Shaping an antibody interface against a RelE family toxin

The target, a type II toxin-antitoxin system RelE family toxin from Abiotrophia, posed a problem of mixed chemistry. Its site combined a short strand with helices on which hydrophobic side chains lay among charged ones, mostly basic. A binder had to cover the former without stranding the latter. Every structure here was computed, and every statement about binding rests on a prediction for the interface rather than a measurement.

Target sequence: MRQIQYSKDAFKFLKKQSKQDSARIISAIERKLPDEDDGPLIGHPPFRKLRVGNFRVIYVNNDVIEIVNIGNRGEIYRRIP

Starting antibody Fv, numbered sequentially along each chain: VH: EVQLVESGGGLVQPKGSLKLSCAASGFNFDGNAMNWVRQAPGKGLEWVARIIGGEPDAVTYYADSVKDRFTISRDDSQSMLYLQMNNLKTEDTAMYYCVRSQFDYWGQGTSVTVSS VL: DIQMTQSPASLSASVGETVTITCRASGNIENALAWFQQKQGKSPQLLVYNANRLEDGVPSRFSGSGSGTQYSLKINSLQPEDFGSYYCQHNAASGTTFGGGTKLEIK

Modelled complex:
């Protein structure tokens, strides 16, 4: 099984959400990544995305699954390092 | 070479307190969510608590059976996971396992006995 | 909240037999199900995750299947090292639920 690692920015975003929304995002990450993602983040290799309702997860598929950032779908490009 | 080593178990009286520790090594601890799972003697597995992130941004979840009595915490600088157990009951008697978020690595456990 | 019902509670079998352990969820868990093996006096070990994905290093005689609310672990051609306890698990970030367990004993 591939290890999942969260960035500090990802944890900060999760803390701002309700516990229910945080759980929904985390459960989707753990169940779906990397096999059931929503493809590459266009124009931003090597980043890939996962949609969770109105949330977007940006990650890199390396030896570990690195969760780089999480945001609302209208904001996600401003949250790319 | 992932290692999770629990400590701090022992014999404690009902309504007492105990703090468990888990030393982690061989992986990026501060990027991982962590869990405690327990097993009463001769019984099945019961998830206890989960921590995601570190202070001040930690998100925590608890089983109903331990909510408001147990507190999960971590020290990322020392790669340590903790479980503060307060107002202990005899039904809290179990082997307590430190487990990383994907449940792919479990510690050897530390034994807690709550008995008068 | 999701409840997990695992059956049978105990099972006797001989080396070389094929056995199946089942797990039923109280609601659709969308393949968020894992299987664990626990040998006497040892920590649990992950066998299968996401219902049908075999963990690295687990022998191919183990397989998981199912969807929705019904899931199974199959062990083909039992070996002496396969005897022990087995648990299913529904994992959600807000909480994790284990099945009651199945003790697999040598006949």
């Amino acid at each position: 099984m591939r290890q999942i690692q969260y960035s500090k920015d990802a944890f900060k975003f999760l803390k701002k959400q309700s516990k229910q929304d945080s759980a929904r995002i985390i459960s989707a990450i753990e169940r779906k990544l990397p096999d059931e993602d929503d493809g590459p983040l266009i124009g931003h290799p090597p980043f890939r995305k996962l949609r969770v309702g109105n949330f977007r997860v940006i990650y890199v598929n390396n030896d570990v699954i690195e969760i780089v950032n999480i945001g609302n779908r209208g904001e996600i490009y401003r949250r790319i390092p | 070479e992932v290692q999770l080593v629990e400590s701090g178990g022992g014999l404690v009286q009902p309504k007492g307190s105990l703090k468990l520790s888990c030393a982690a090594s061989g992986f990026n601890f501060d990027g991982n969510a962590m869990n405690w799972v327990r097993q009463a003697p001769g019984k099945g597995l019961e998830w206890v608590a989960r921590i995601i992130g570190g202070e001040p941004d930690a998100v925590t979840y608890y089983a109903d059976s331990v909510k408001d009595r147990f507190t999960i915490s971590r020290d990322d600088s020392q790669s340590m996971l903790y479980l503060q157990m307060n107002n202990l009951k005899t039904e809290d008697t179990a082997m307590y396992y430190c487990v990383r978020s994907q449940f792919d690595y479990w510690g050897q456990g530390t034994s807690v006995t709550v008995s008068s | 909240d999701i409840q997990m019902t695992q059956s049978p509670a105990s099972l006797s079998a001989s080396v070389g037999e094929t056995v199946t352990i089942t797990c039923r969820a109280s609601g659709n868990i969308e393949n968020a199900l894992a299987w664990f093996q626990q040998k006497q006096g040892k920590s649990p070990q992950l066998l299968v995750y996401n219902a049908n994905r075999l963990e690295d290093g687990v022998p191919s005689r183990f397989s998981g299947s199912g969807s929705g609310t019904q899931y199974s672990l199959k062990i083909n051609s039992l070996q002496p090292e396969d005897f022990g306890s087995y648990y299913c698990q529904h994992n959600a970030a807000s909480g994790t639920t284990f099945g009651g367990g199945t003790k697999l004993e040598i006949k």

The starting design served as the current lead until a variant improved on it, and each variant was built on and compared with the lead of the moment.

Heavy-chain G31->L replaced a CDR-H1 glycine whose backbone hydrogen-bonded to that of target Y6. Predicted affinity decreased. The leucine rested against target Q5, but the backbone bond disappeared, as did the bond from heavy-chain N28 to Q5. A side chain here probably obstructed the close approach to the target's strand.

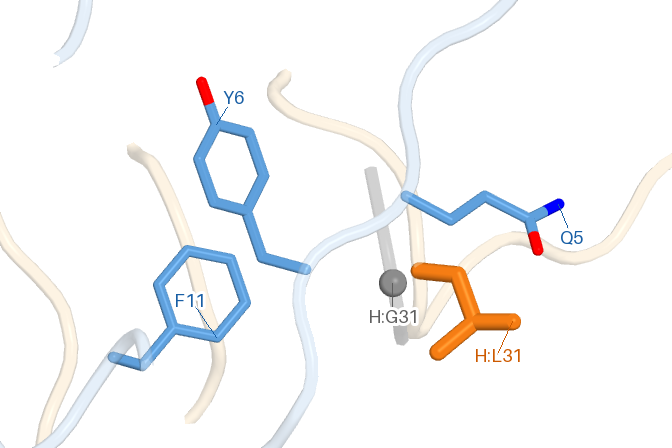
Heavy-chain G31->L beside target Q5, Y6 and F11, with the old side chain gray, the new one orange and target residues blue. The close-ups each come from a single predicted structure, whose polar contacts are dashed; a bond that most other predictions lack is treated as absent in the text.

The next variant combined heavy-chain G31->Y + P56->R + S101->T with light-chain N91->D. Besides the glycine's bond, the old residues offered little: P56 grazed target K15, N91 grazed target E30, and S101 had no steady partner. This was a far poorer predicted binder. No reliable binding arrangement emerged, so the cause was uncertain, though bulk at position 31 was a suspect.

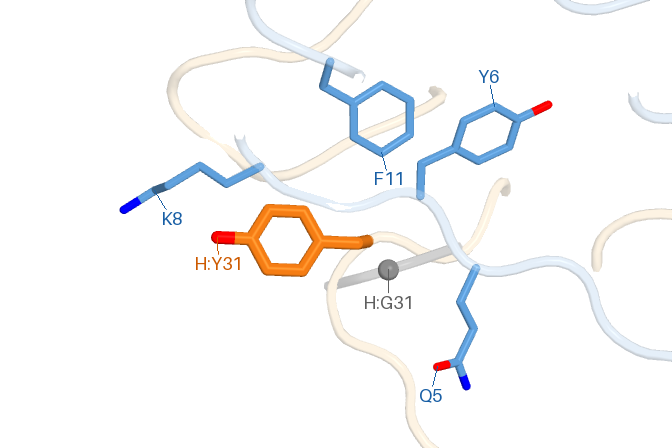
Heavy-chain G31->Y with target Q5, Y6, K8 and F11.

Heavy-chain F27->Y + R50->K altered CDR-H1 and CDR-H2 residues that made no consistent target contact. Predicted affinity was essentially unchanged. The tyrosine only brushed target Q3 and the lysine target E30, so these conservative substitutions apparently added little.

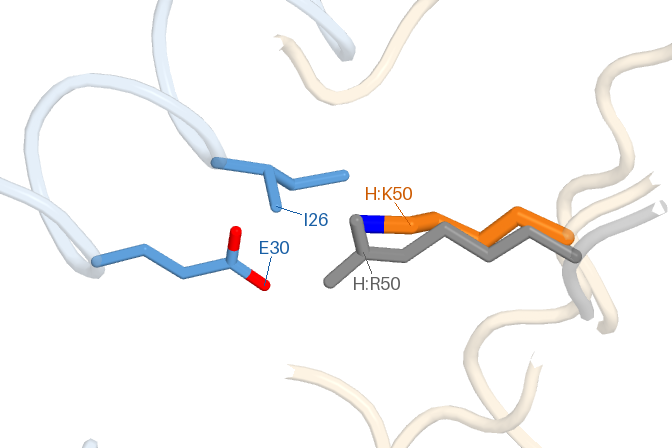
Heavy-chain R50->K near target I26 and E30.

Heavy-chain G31->H + light-chain E30->W replaced the glycine bonded to target Y6 and a CDR-L1 glutamate that formed a salt bridge with target R31. Predicted affinity decreased sharply, and the complex could not be modelled with confidence. Crowding the strand, removing the charge pair, or both could have been responsible.

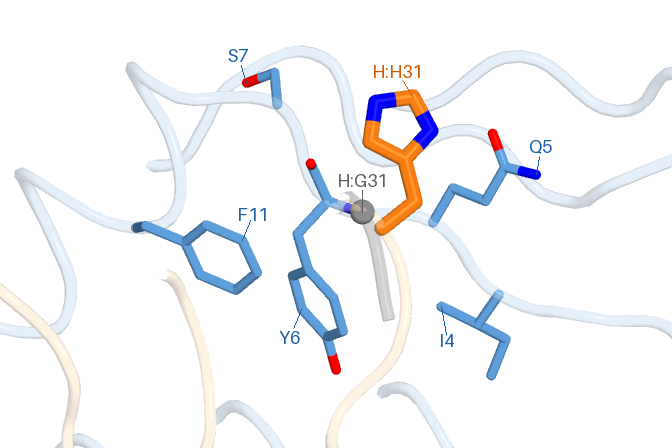
Heavy-chain G31->H, overlaid on the earlier design's pose, with target Q5, Y6 and F11.

Heavy-chain P56->L came with light-chain E30->R + R53->F + A92->R. Light-chain E30 and R53 had formed salt bridges with target R31 and D35, while P56 and A92 lay at the fringes of target K15 and S27. The result was a poorer predicted binder. Both bridges vanished, the phenylalanine found no stable partner, and the new R30 faced target R31. Lost attraction and added repulsion were the likely costs.

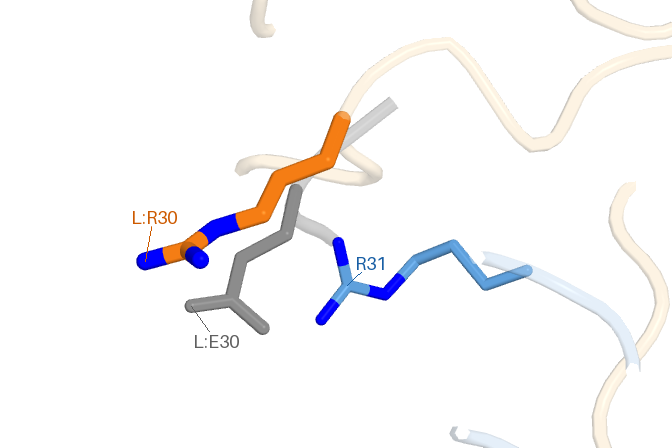
Light-chain E30->R beside target R31.

Another variant joined heavy-chain G53->S + E55->D to light-chain E55->Q + A93->P. On the heavy chain, G53 skimmed target F11 and E55 had no regular contact. On the light chain, E55 engaged target M1, while A93 lay against target A23 and I26 and hydrogen-bonded through its backbone to S27. Predicted affinity decreased. The serine reached F11, but the glutamine lost the packing on M1, and the bond to S27 disappeared, consistent with proline lacking a backbone NH. No single cause could be separated out.

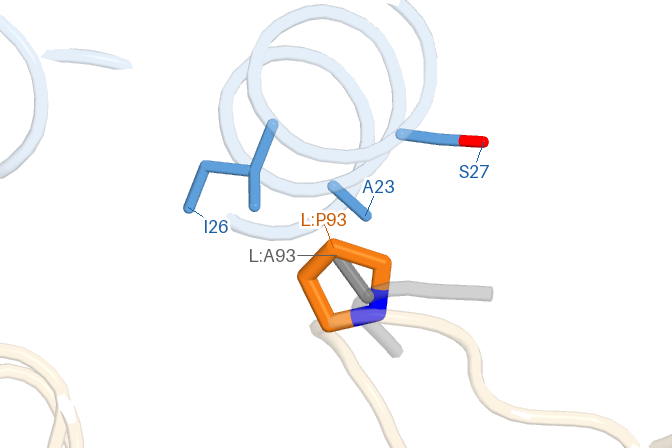
Light-chain A93->P with target A23, I26 and S27.

Light-chain E55->I was tested alone, replacing the CDR-L2 glutamate that leaned on target M1 and hydrogen-bonded to its backbone. The variant was a comparable predicted binder. Isoleucine kept the packing without the bond, suggesting that this bond was dispensable or that hydrophobic contact compensated.

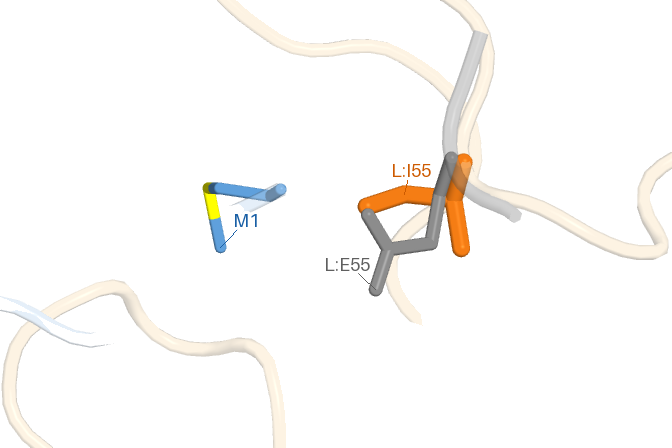
Light-chain E55->I beside target M1.

Heavy-chain F27->L + G31->L + P56->L + V59->L placed leucines in CDR-H1 and CDR-H2. G31 had bonded to target Y6, V59 had packed against target K15, and the others had contributed little contact. Predicted affinity decreased steeply. Although L59 also reached target F11, the bonds to target Y6 and Q5 were lost again, and heavy-chain D57 left target K12 and K15. The drop exceeded that of G31->L alone, so the other substitutions probably added to the damage.

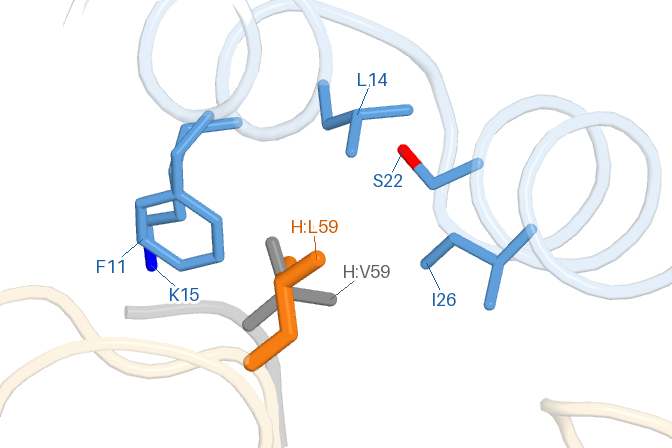
Heavy-chain V59->L among target F11, L14, K15, S22 and I26.

Heavy-chain A33->I enlarged a CDR-H1 alanine that had no steady contact with the target. This made a far better predicted binder, which became the current lead. The isoleucine nestled against target Y6, F11 and I26, probably filling hydrophobic space that alanine had left empty. CDR-H2 contacts also shifted, with the backbones of heavy-chain G54 and P56 taking over from A58 in bonding to target K15.

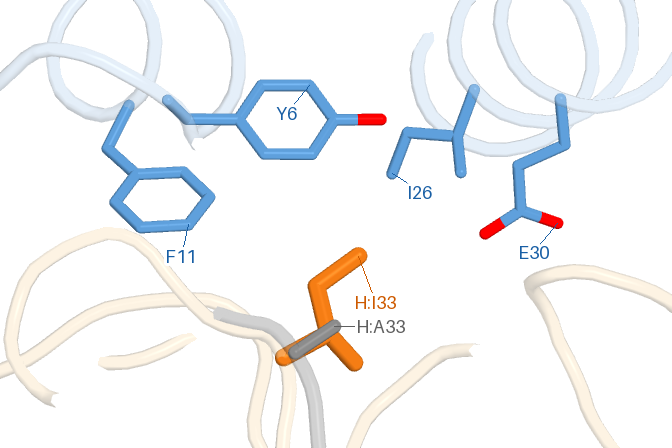
Heavy-chain A33->I with target Y6, F11, I26 and E30.

On that background came heavy-chain Q102->R + light-chain E30->D. The CDR-H3 glutamine had lain against target M1 and I4 and bonded to the backbones of R2 and I4; the glutamate had paired with target R31. Predicted affinity increased, and both substitutions were carried forward. The arginine gave up the bond to I4 but extended to target E30. The shorter aspartate kept the salt bridge while adding packing and a backbone hydrogen bond to R31. Either gain might have accounted for the improvement.

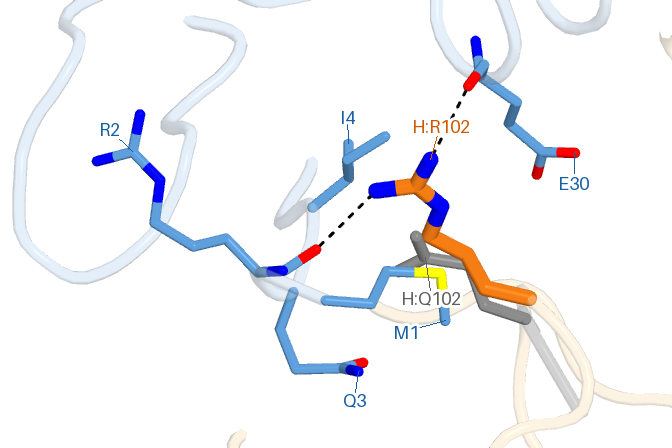
Heavy-chain Q102->R with target M1, R2, I4 and E30.

Heavy-chain G53->L + light-chain D30->S replaced a glycine at the edge of target F11 and K15 and the aspartate paired with target R31. The variant proved a poorer predicted binder. Leucine contacted F11 and K15, but neighboring heavy-chain G54 lost its bond to K15, and serine kept only the backbone bond to R31. New salt bridges from heavy-chain D57 and R102 apparently did not offset these losses.

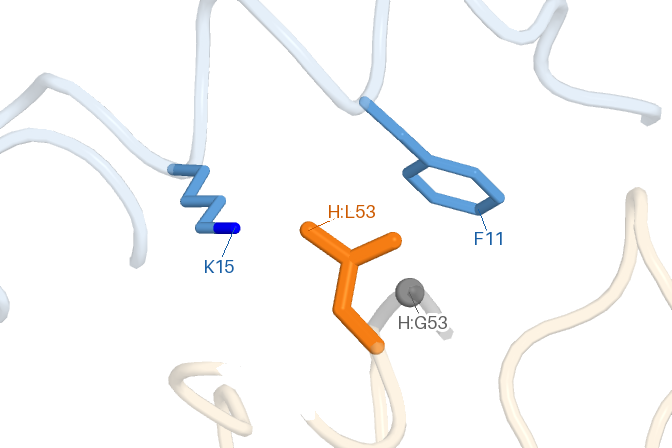
Heavy-chain G53->L beside target F11 and K15.

Heavy-chain D30->E + S101->D was combined with light-chain N50->D + A93->V. The old heavy-chain residues had only glancing contacts, D30 with target F11 and S101 with target Q3, I4 and E30. Light-chain N50 had engaged target R31, and A93 target A23 and S27. A better predicted binder resulted and became the current lead. Heavy-chain E30 formed a salt bridge with target K8, light-chain D50 formed one with R31, and the valine spanned target A23, I26 and S27. These gains presumably outweighed any repulsion between heavy-chain D101 and nearby target E30.

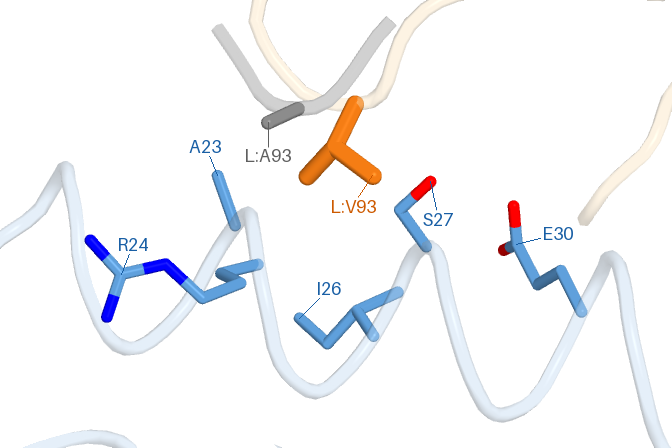
Light-chain A93->V with target A23, I26, S27 and E30.

Light-chain D50->N + V93->A reverted the aspartate bridging to target R31 and the valine covering target A23, I26 and S27. Predicted affinity decreased. Asparagine made only marginal contact with R31, and alanine no longer packed against S27. The light-chain pair therefore seemed to matter, although their separate shares remained unknown.

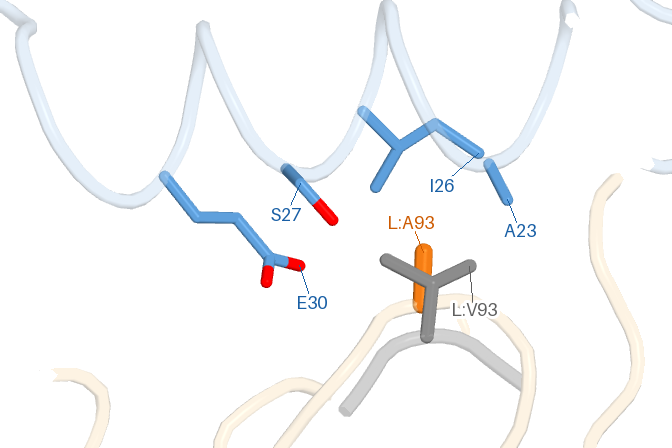
Light-chain V93->A with target A23, I26, S27 and E30.

Heavy-chain N32->Y + D104->N changed an asparagine that brushed target I4, Q5 and F11 and an aspartate that touched target M1 and bonded to Q3. Predicted affinity held about level. The tyrosine settled against Q5 and N104 kept the bond to Q3, but the N28 bond to Q5 and the salt bridge to target K8 were lost. Gains and losses may have cancelled.

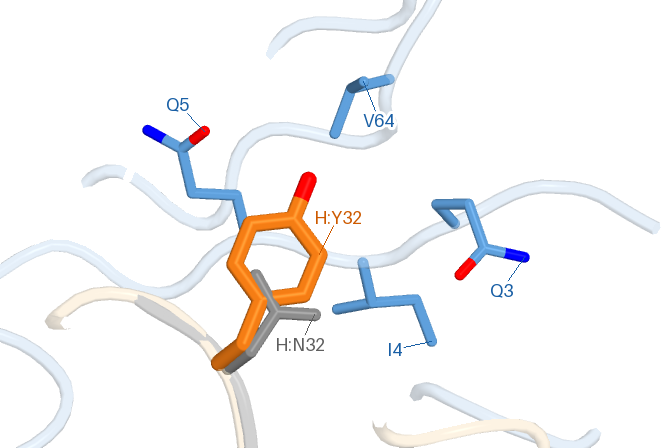
Heavy-chain N32->Y near target Q3, I4 and Q5.

Heavy-chain I33->M + G53->A replaced the isoleucine seated against target Y6 and F11 and the glycine skimming F11. This gave a poorer predicted binder. Methionine contacted Y6 and target I26 but left F11, while alanine touched F11 and target K15. The flexible methionine may have fitted less well than branched isoleucine, or position 53 may have had little room for a side chain.

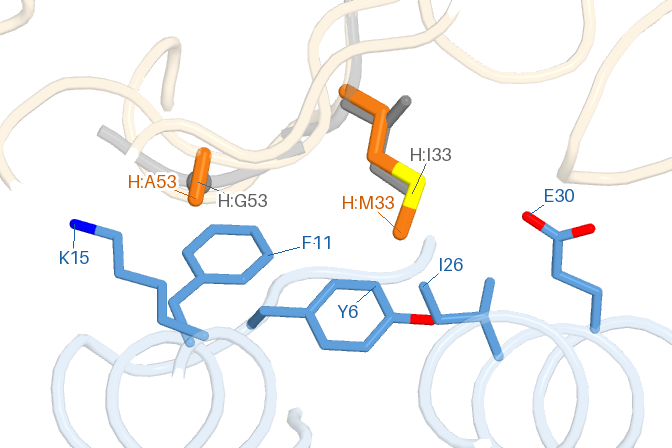
Heavy-chain I33->M + G53->A with target Y6, F11, K15 and I26.

The best design overall carried heavy-chain D30->E + A33->I + S101->D + Q102->R and light-chain E30->D + N50->D + A93->V. It was a far better predicted binder than the start, with a confidently modelled interface.

Final sequence: VH: EVQLVESGGGLVQPKGSLKLSCAASGFNFEGNIMNWVRQAPGKGLEWVARIIGGEPDAVTYYADSVKDRFTISRDDSQSMLYLQMNNLKTEDTAMYYCVRDRFDYWGQGTSVTVSS VL: DIQMTQSPASLSASVGETVTITCRASGNIDNALAWFQQKQGKSPQLLVYDANRLEDGVPSRFSGSGSGTQYSLKINSLQPEDFGSYYCQHNAVSGTTFGGGTKLEIK

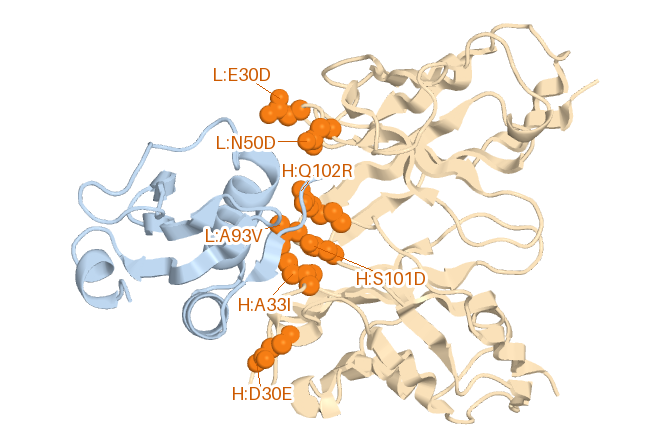
The final complex, with the target pale blue, the binder pale orange and side chains that differ from the start as orange spheres.

The predictions favored hydrophobic contact at the target's aromatic patch, surrounded by matched charges. Isoleucine at heavy-chain 33, against target Y6 and F11, had the clearest individual support, and heavy-chain I52 covered F11 and I26 alongside it. Glycine at heavy-chain 31 preserved the backbone bond to Y6. The leading combinations placed aspartates at light-chain 30 and 50 around target R31, glutamate at heavy-chain 30 beside target K8, valine at light-chain 93 against the helix bearing A23 and S27, and arginine at heavy-chain 102 between target M1 and E30. They also retained light-chain R53 opposite target D35.

The predictions argued against bulk at heavy-chain 31 and, less directly, against positive charge facing target R31 or removal of the acids around it. Every variant with a side chain at heavy-chain 53 also lost predicted affinity, though each carried other substitutions. Added contact was not enough by itself, and it often fared poorly when a backbone hydrogen bond or salt bridge was lost in exchange.